The target was a CopG family ribbon-helix-helix protein from Haloferacales.

Target sequence: MPRMDHNPTSRVSFGIDDDVLDEFDGICDDEGVSRSERLRALVKQDVARHSDDDQDGMTLPETDRLTDAYLTLLDAAEPLHDAGLRVSREAAMNRLYSNDTPKSAVMDELIRPLKKQGFVKIDPAMSTVWITVRPPE

Starting nanobody, numbered sequentially rather than by an antibody scheme: QLQLVESGGGLVQAGGSLRLSCTASGSHFAMGWFRQGPGKEREFVAVITIKGGLTYYVDSVKGRFTISRDNAKNTLYLQMNSLKSEDTAVYYCAAWVYDGHVERYWGKGTRVTVSS

In silico complex, binder last:
């Protein structure tokens, strides 16, 4: 089925051994995701893995505004077993909005720049989007 | 309004040590040190969180400076060892307060001069 999407996308086609694909489809069924969705996630994960090296060296975000946001998220986050330090997107937005940053701007002006600099990850789940906060080294 | 009072600055020879203190007058969730050298912009040095005691340092001071806090006294410390001339600066205490929004408060600063 074609996917309706506002972001530009490219279509990718390749061959794969039938028995490997059958096993992959079994994994997708167990996880409750489509073949295409899992393939997209794996590609994104590989890109993220290769782009993280320079971000691990940063001590704090590059601006005072982003540093304040990061420390606020770190204070708000709760440890979860095996999931790390997490705060829901809604709780993060409630902690981060201000006169200078309305709620509608929190994701674009604070959280996504923090993700780009390697201080948080955005982890979608079925009913909640999690912000996973990187602790110090 | 939260108030911060630094102390412990002074003149020290290169290779020496100095300990800075900062006492906070109210509630906060993190404290830290920044510094401003002659003709330079203020730069981050170290921060400690109250929850969990997590510490962050700028690379140029890792292994030489130690940030710590006495929670009972609301007092922040910076132990500075193996001081170098490039550590010469006014050192500012900072505290982060959350009260429906985040605010960062500053102390007046304490001068550290490292002579060769």
């Amino acid at each position: 089925m074609p996917r309706m999407d506002h972001n530009p996308t490219s279509r990718v086609s390749f061959g794969i051994d039938d028995d490997v694909l059958d096993e992959f489809d079994g994994i997708c069924d167990d996880e409750g995701v489509s073949r295409s969705e899992r393939l997209r996630a794996l590609v994104k994960q590989d890109v993220a893995r290769h782009s993280d090296d320079d971000q691990d060296g940063m001590t704090l975000p590059e601006t005072d505004r982003l540093t304040d946001a990061y420390l606020t998220l770190l204070d708000a986050a709760e440890p979860l077993h095996d999931a790390g330090l997490r705060v829901s997107r809604e709780a993060a937005m409630n902690r981060l909005y201000s006169n200078d940053t309305p709620k509608s701007a929190v994701m674009d002006e604070l959280i996504r720049p923090l993700k780009k600099q390697g201080f948080v990850k955005i982890d979608p789940a079925m009913s909640t989007v999690w912000i996973t906060v990187r602790p110090p080294e | 309004q939260l108030q911060l009072v630094e102390s412990g600055g002074g003149l020290v020879q290169a290779g020496g040590s100095l300990r800075l203190s900062c006492t906070a007058s109210g509630s906060h969730f993190a404290m830290g040190w920044f510094r401003q050298g002659p003709g330079k912009e203020r730069e981050f040095v170290a921060v400690i969180t109250i929850k969990g005691g997590l510490t962050y340092y700028v690379d140029s001071v890792k292994g030489r400076f130690t940030i710590s806090r006495d929670n009972a006294k609301n007092t922040l410390y910076l132990q500075m060892n193996s001081l170098k001339s490039e550590d010469t600066a006014v050192y500012y205490c900072a505290a982060w307060v959350y009260d429906g929004h985040v605010e960062r408060y500053w102390g007046k600063g304490t001068r550290v001069t490292v002579s060769s």

All structures and outcomes came from computational prediction, not from experiment.

The first round introduced p.His28Thr/p.Lys51Arg/p.Gly100Glu into the binder. His28 had no stable partner and Gly100 grazed target Tyr97, whereas Lys51 hydrogen-bonded to the backbone of target Asp75 and Ala77 and formed a salt bridge with Glu78. The variant was predicted to bind worse. It could not be placed reliably on the target, and no single replacement could be blamed.

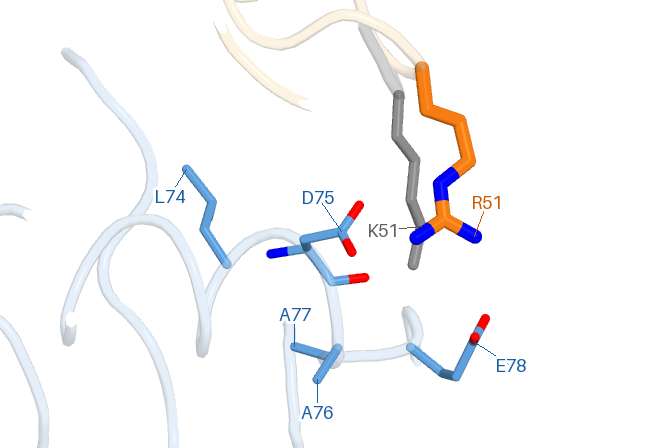
Replacement p.Lys51Arg, overlaid on the earlier pose near target Asp75, Ala77 and Glu78, with the old side chain gray, the new one orange and target residues blue. In every panel, a dashed line is a polar contact in that particular model; a bond that most other predictions lack is treated as absent in the text.

Round two combined p.Phe29Tyr/p.Tyr98Leu/p.Val102Ile. Phe29 lay against Leu71, Thr72 and Asp75 of a target helix, Tyr98 against target Arg95, and Val102 against target Asp68. Predicted binding was far worse. No credible pose remained to show which of these fairly conservative replacements was responsible.

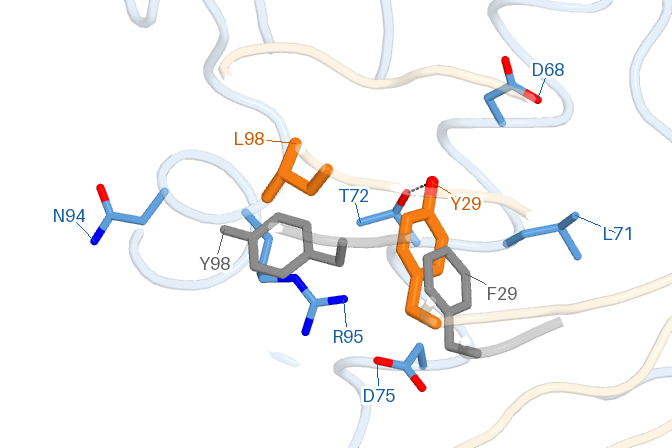
Replacements p.Phe29Tyr/p.Tyr98Leu beside target Leu71, Thr72, Asp75 and Arg95.

In round three, p.Gly100Pro altered the binder loop glycine that brushed target Tyr97. This was expected to hurt greatly. The complex could not be modelled with confidence, possibly because proline's ring prevented a backbone shape that the loop needed.

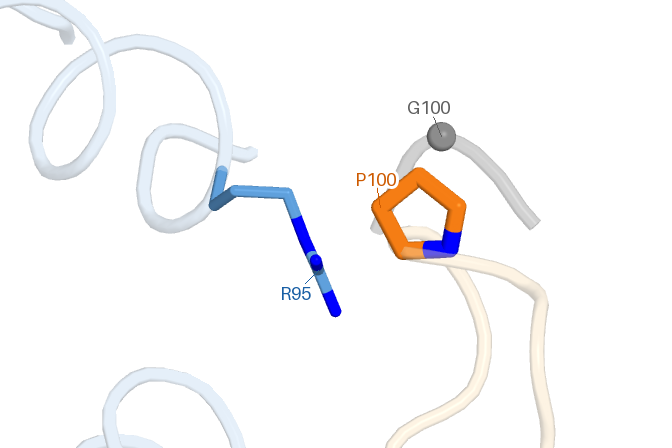
Replacement p.Gly100Pro, overlaid on the earlier pose near target Arg95.

Round four tested p.Asp99Ser, at a position without a persistent target contact. The variant was predicted to bind better and replaced the starting design as the baseline. Ser99 also lacked a partner, although binder Tyr56 gained contact with target Met58. Removing a negative charge near an acidic surface may have helped, but local contacts offered no explanation.

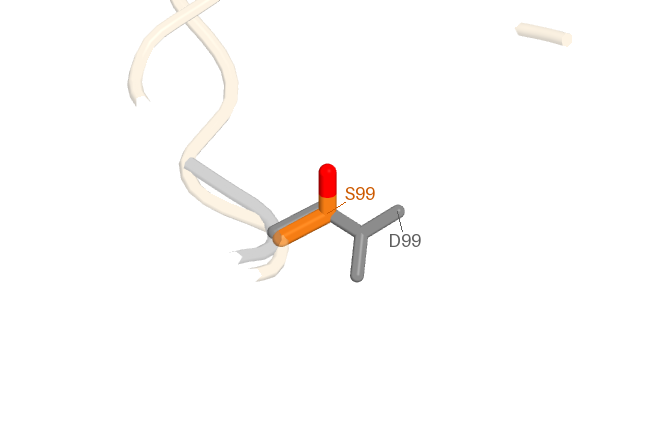
Replacement p.Asp99Ser, with no target residue near enough to be drawn.

Round five made p.Thr49Ile, where threonine only skimmed target Leu74. Predicted binding was essentially unchanged, and the baseline stood. Isoleucine packed against target Leu71 and Leu74, a reasonable hydrophobic match that brought no evident benefit in this background.

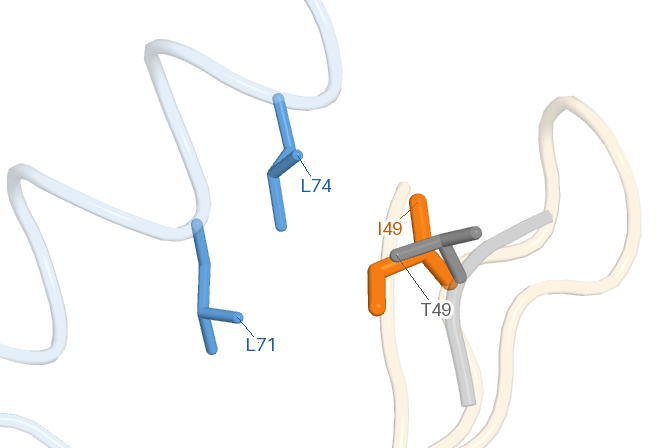
Replacement p.Thr49Ile beside target Leu71 and Leu74.

Round six tried p.Thr49Ile/p.Tyr98Ala/p.His101Gly. Thr49 lay at the edge of target Leu74, Tyr98 hydrogen-bonded to the target Asn94 backbone and rested on Arg95, and His101 grazed target Tyr97 and Ser98. The combination was expected to help, and all three were carried forward. Ile49 again met both leucines, while Ala98 and Gly101 touched the target only lightly. Smaller side chains may have let the loop settle, but this round could not apportion the credit.

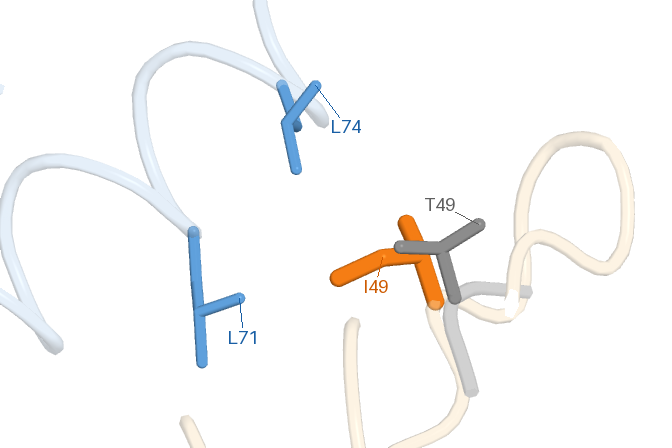
Replacement p.Thr49Ile from the combined variant, with target Leu71 and Leu74.

In round seven, p.Gly52Arg added a long cationic side chain where glycine had no regular partner. The design was predicted to bind better and became the baseline. Arg52 formed a salt bridge with target Glu78, lay along Glu78 and Pro79, and hydrogen-bonded to the Ala77 backbone. Binder Lys51 gave up its own bond to Ala77, while binder Gly101 gained a backbone hydrogen bond with target Tyr97. Charge complementarity with the target strand probably contributed.

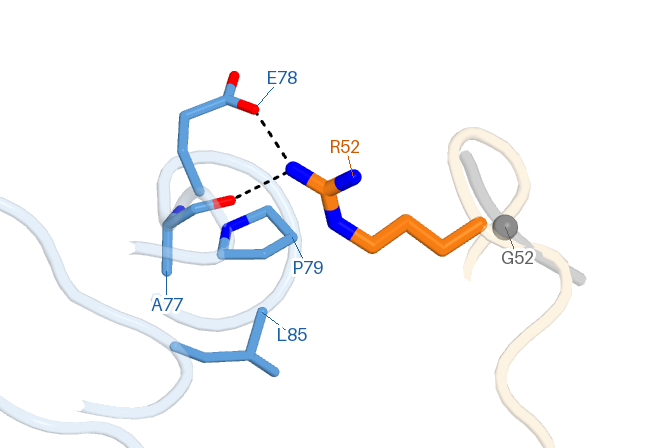
Replacement p.Gly52Arg with target Ala77, Glu78, Pro79 and Leu85.

Round eight examined p.Phe29Ile, removing the ring that spanned target Leu71, Thr72 and Asp75. The replacement was expected to hurt and was dropped. Ile29 retained Thr72 and Asp75 but lost Leu71, suggesting that hydrophobicity without the ring's reach was insufficient.

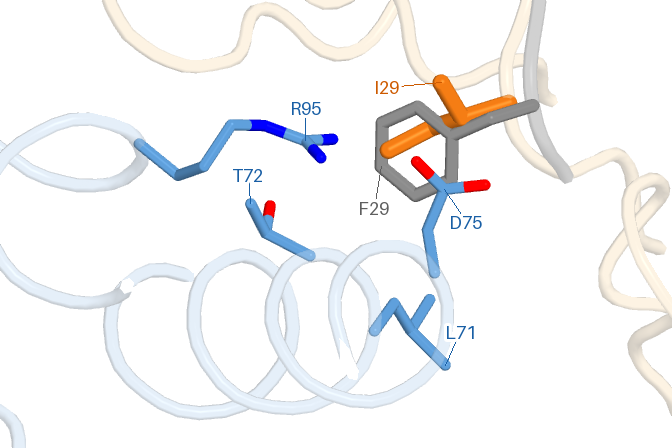
Replacement p.Phe29Ile beside target Leu71, Thr72 and Asp75.

Round nine brought together p.Phe29His/p.Ile49Val/p.Thr55Ile. Phe29 covered the same helical patch, Ile49 contacted target Leu71, Leu74 and Asp75, and Thr55 brushed target Pro136 and Glu137. The variant was predicted to bind worse than the baseline. His29 hydrogen-bonded to target Thr72, but neither it nor Val49 packed against Leu71, and Ile55 stayed peripheral. Uncovering that leucine was a plausible cause, though the replacements were not separated.

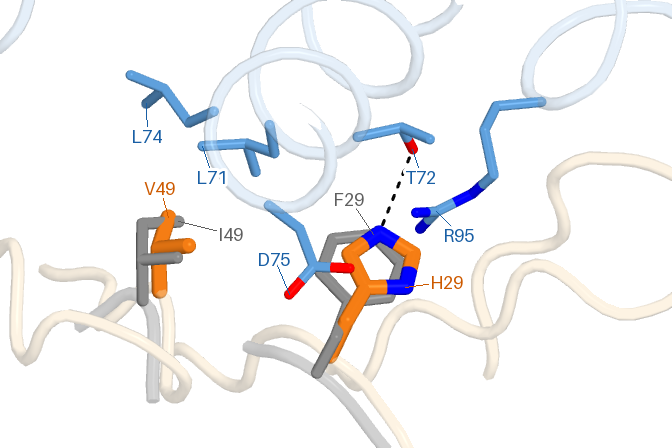
Replacements p.Phe29His/p.Ile49Val with target Leu71, Thr72, Leu74 and Asp75.

In round ten, p.Gly101His restored the original histidine where glycine bonded, backbone to backbone, with target Tyr97. Predicted binding worsened, so glycine stayed. His101 leaned on target Ser98 and the hydrogen bond disappeared, which suggested that glycine allowed the two backbones to approach.

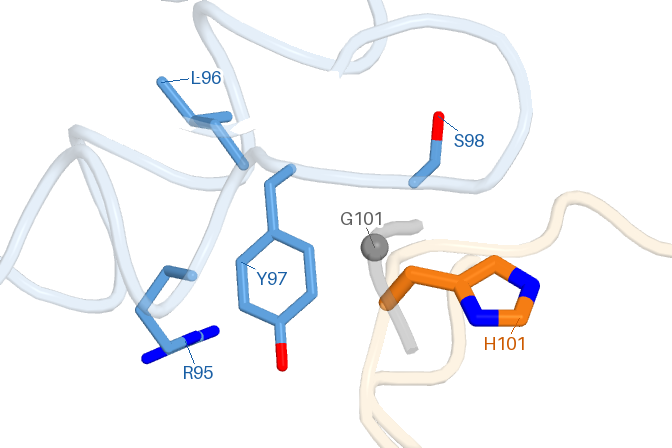
Replacement p.Gly101His near target Tyr97 and Ser98.

Round eleven applied p.Tyr56Arg to a ring resting against target Met58, Pro135 and Pro136. The variant was predicted to bind about as well, and tyrosine was retained. Arg56 hydrogen-bonded to the backbone of target Met58, Thr59 and Pro136 and packed against the latter two. Repulsion from nearby target Arg134 may have offset these bonds.

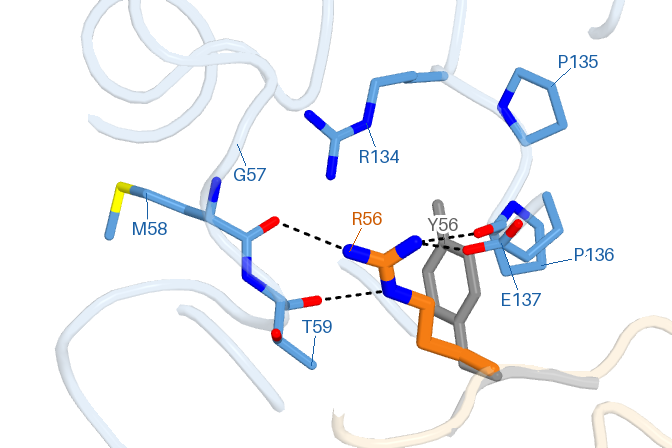
Replacement p.Tyr56Arg among target Met58, Thr59, Arg134 and Pro136.

Round twelve exchanged the same tyrosine, with the same partners, through p.Tyr56Ala. This design was predicted to bind far worse and yielded no dependable pose. Since arginine had been tolerated, the position seemed to need a large side chain, though not necessarily an aromatic one.

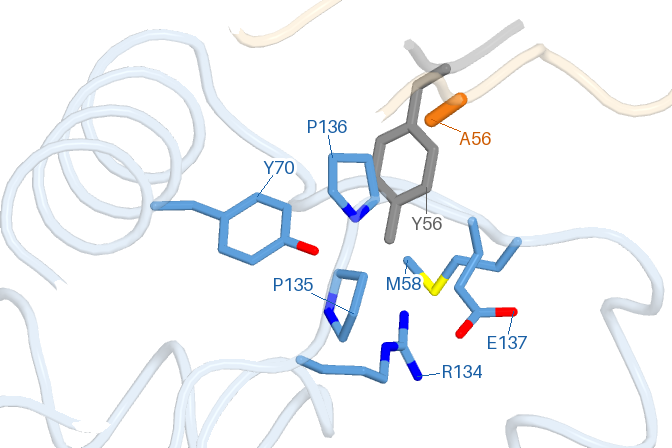
Replacement p.Tyr56Ala with target Met58, Tyr70, Pro135 and Pro136.

In round thirteen, p.Ile49Thr reverted the residue lying against target Leu71, Leu74 and Asp75. The reversion was expected to hurt and was not kept. Thr49 scarcely reached Leu74, and the bond between binder Gly101 and target Tyr97 was lost. Isoleucine had made no difference in round five, so the value of its packing apparently depended on the replacements adopted since.

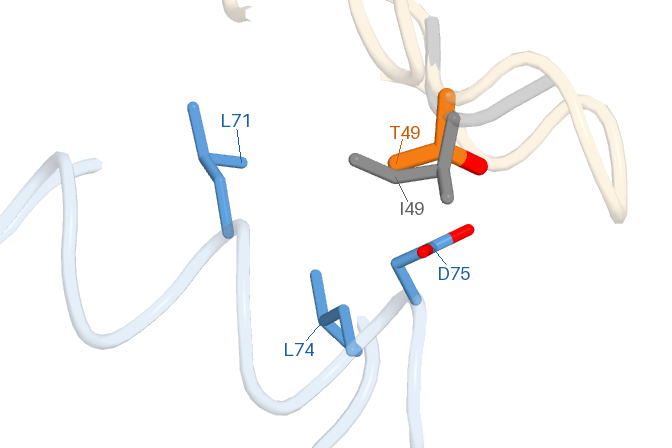
Replacement p.Ile49Thr beside target Leu71, Leu74 and Asp75.

Round fourteen introduced p.Val47Tyr, where valine contacted target Leu71. The variant was predicted to bind better and became the baseline. Tyr47 kept Leu71 and extended to target Leu74 and Pro136, while binder Tyr56 traded its packing against target Met58 and Pro136 for a hydrogen bond to Thr59. The ring probably filled hydrophobic space between the target's helix and its C-terminal loop.

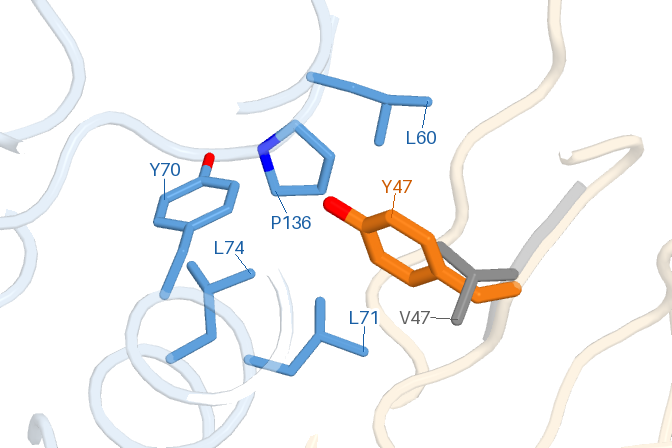
Replacement p.Val47Tyr with target Leu71, Leu74 and Pro136.

Round fifteen combined p.Phe29Thr/p.Thr55Met/p.Gly101Thr. Phe29 sat on target Leu71, Thr72 and Asp75, Thr55 grazed target Pro136, and Gly101 bonded to the target Tyr97 backbone. Together the replacements were expected to hurt severely. No trustworthy pose emerged; earlier rounds made positions 29 and 101 plausible causes, but neither was isolated here.

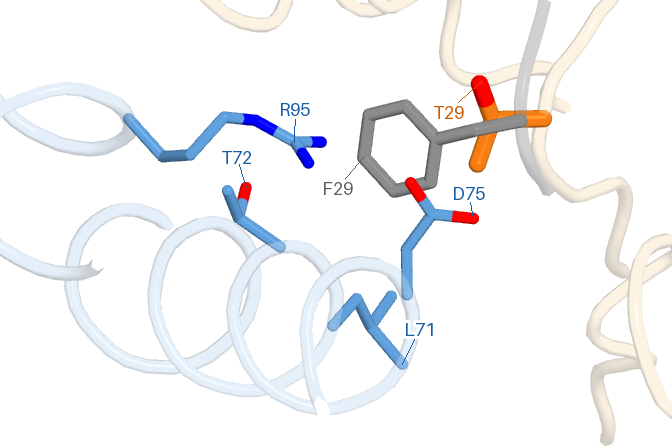
Replacement p.Phe29Thr near target Leu71, Thr72 and Asp75.

In round sixteen, p.Gly100Ile enlarged a residue in faint contact with target Tyr97 and Ser98. It was expected neither to help nor to hurt, and the baseline stood. Ile100 packed against Tyr97. This tolerance of bulk, albeit in a later background, suggested that proline's difficulty had been its backbone constraint.

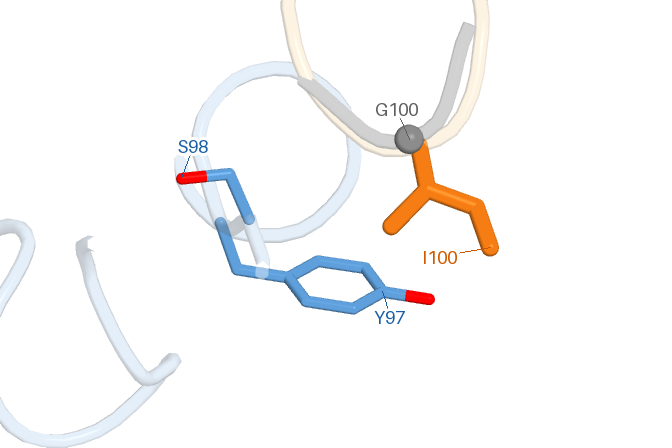
Replacement p.Gly100Ile beside target Tyr97 and Ser98.

The best design came from round fourteen and carried p.Val47Tyr/p.Thr49Ile/p.Gly52Arg/p.Tyr98Ala/p.Asp99Ser/p.His101Gly. It was predicted to bind far better than the starting nanobody, with a confidently modelled interface.

Final sequence: QLQLVESGGGLVQAGGSLRLSCTASGSHFAMGWFRQGPGKEREFVAYIIIKRGLTYYVDSVKGRFTISRDNAKNTLYLQMNSLKSEDTAVYYCAAWVASGGVERYWGKGTRVTVSS

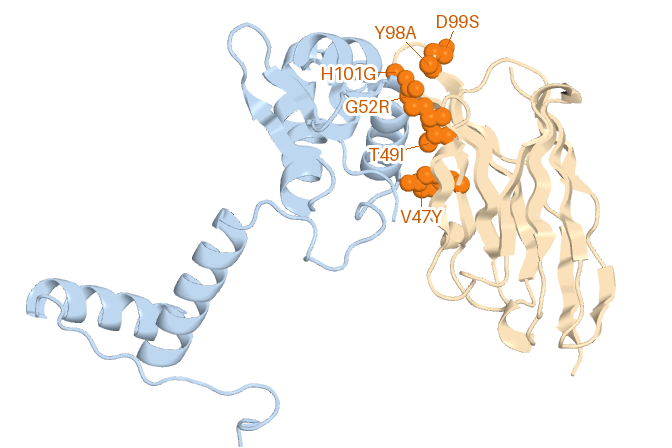
The whole final complex, with the target pale blue, the binder pale orange and side chains that differ from the start as orange spheres.

Overall, the predictions favored hydrophobic coverage of the target helix around Leu71 and Leu74, supplied by aromatic rings at binder positions 29 and 47 and isoleucine at 49. Positive side chains met the flanking acids, with binder Lys51 and Arg52 pairing with target Glu78, and binder Arg104 with target Asp64 and Asp68. Binder Trp96 also engaged target Asp68 and Leu71, although neither it nor Arg104 was varied. The predictions further favored a large residue at binder position 56, serine over aspartate at 99, and glycine at 101 for backbone pairing with target Tyr97. They disfavored proline at 100, alanine at 56 and smaller residues at 29, as well as a return to Thr49 or His101 once the surrounding replacements were in place.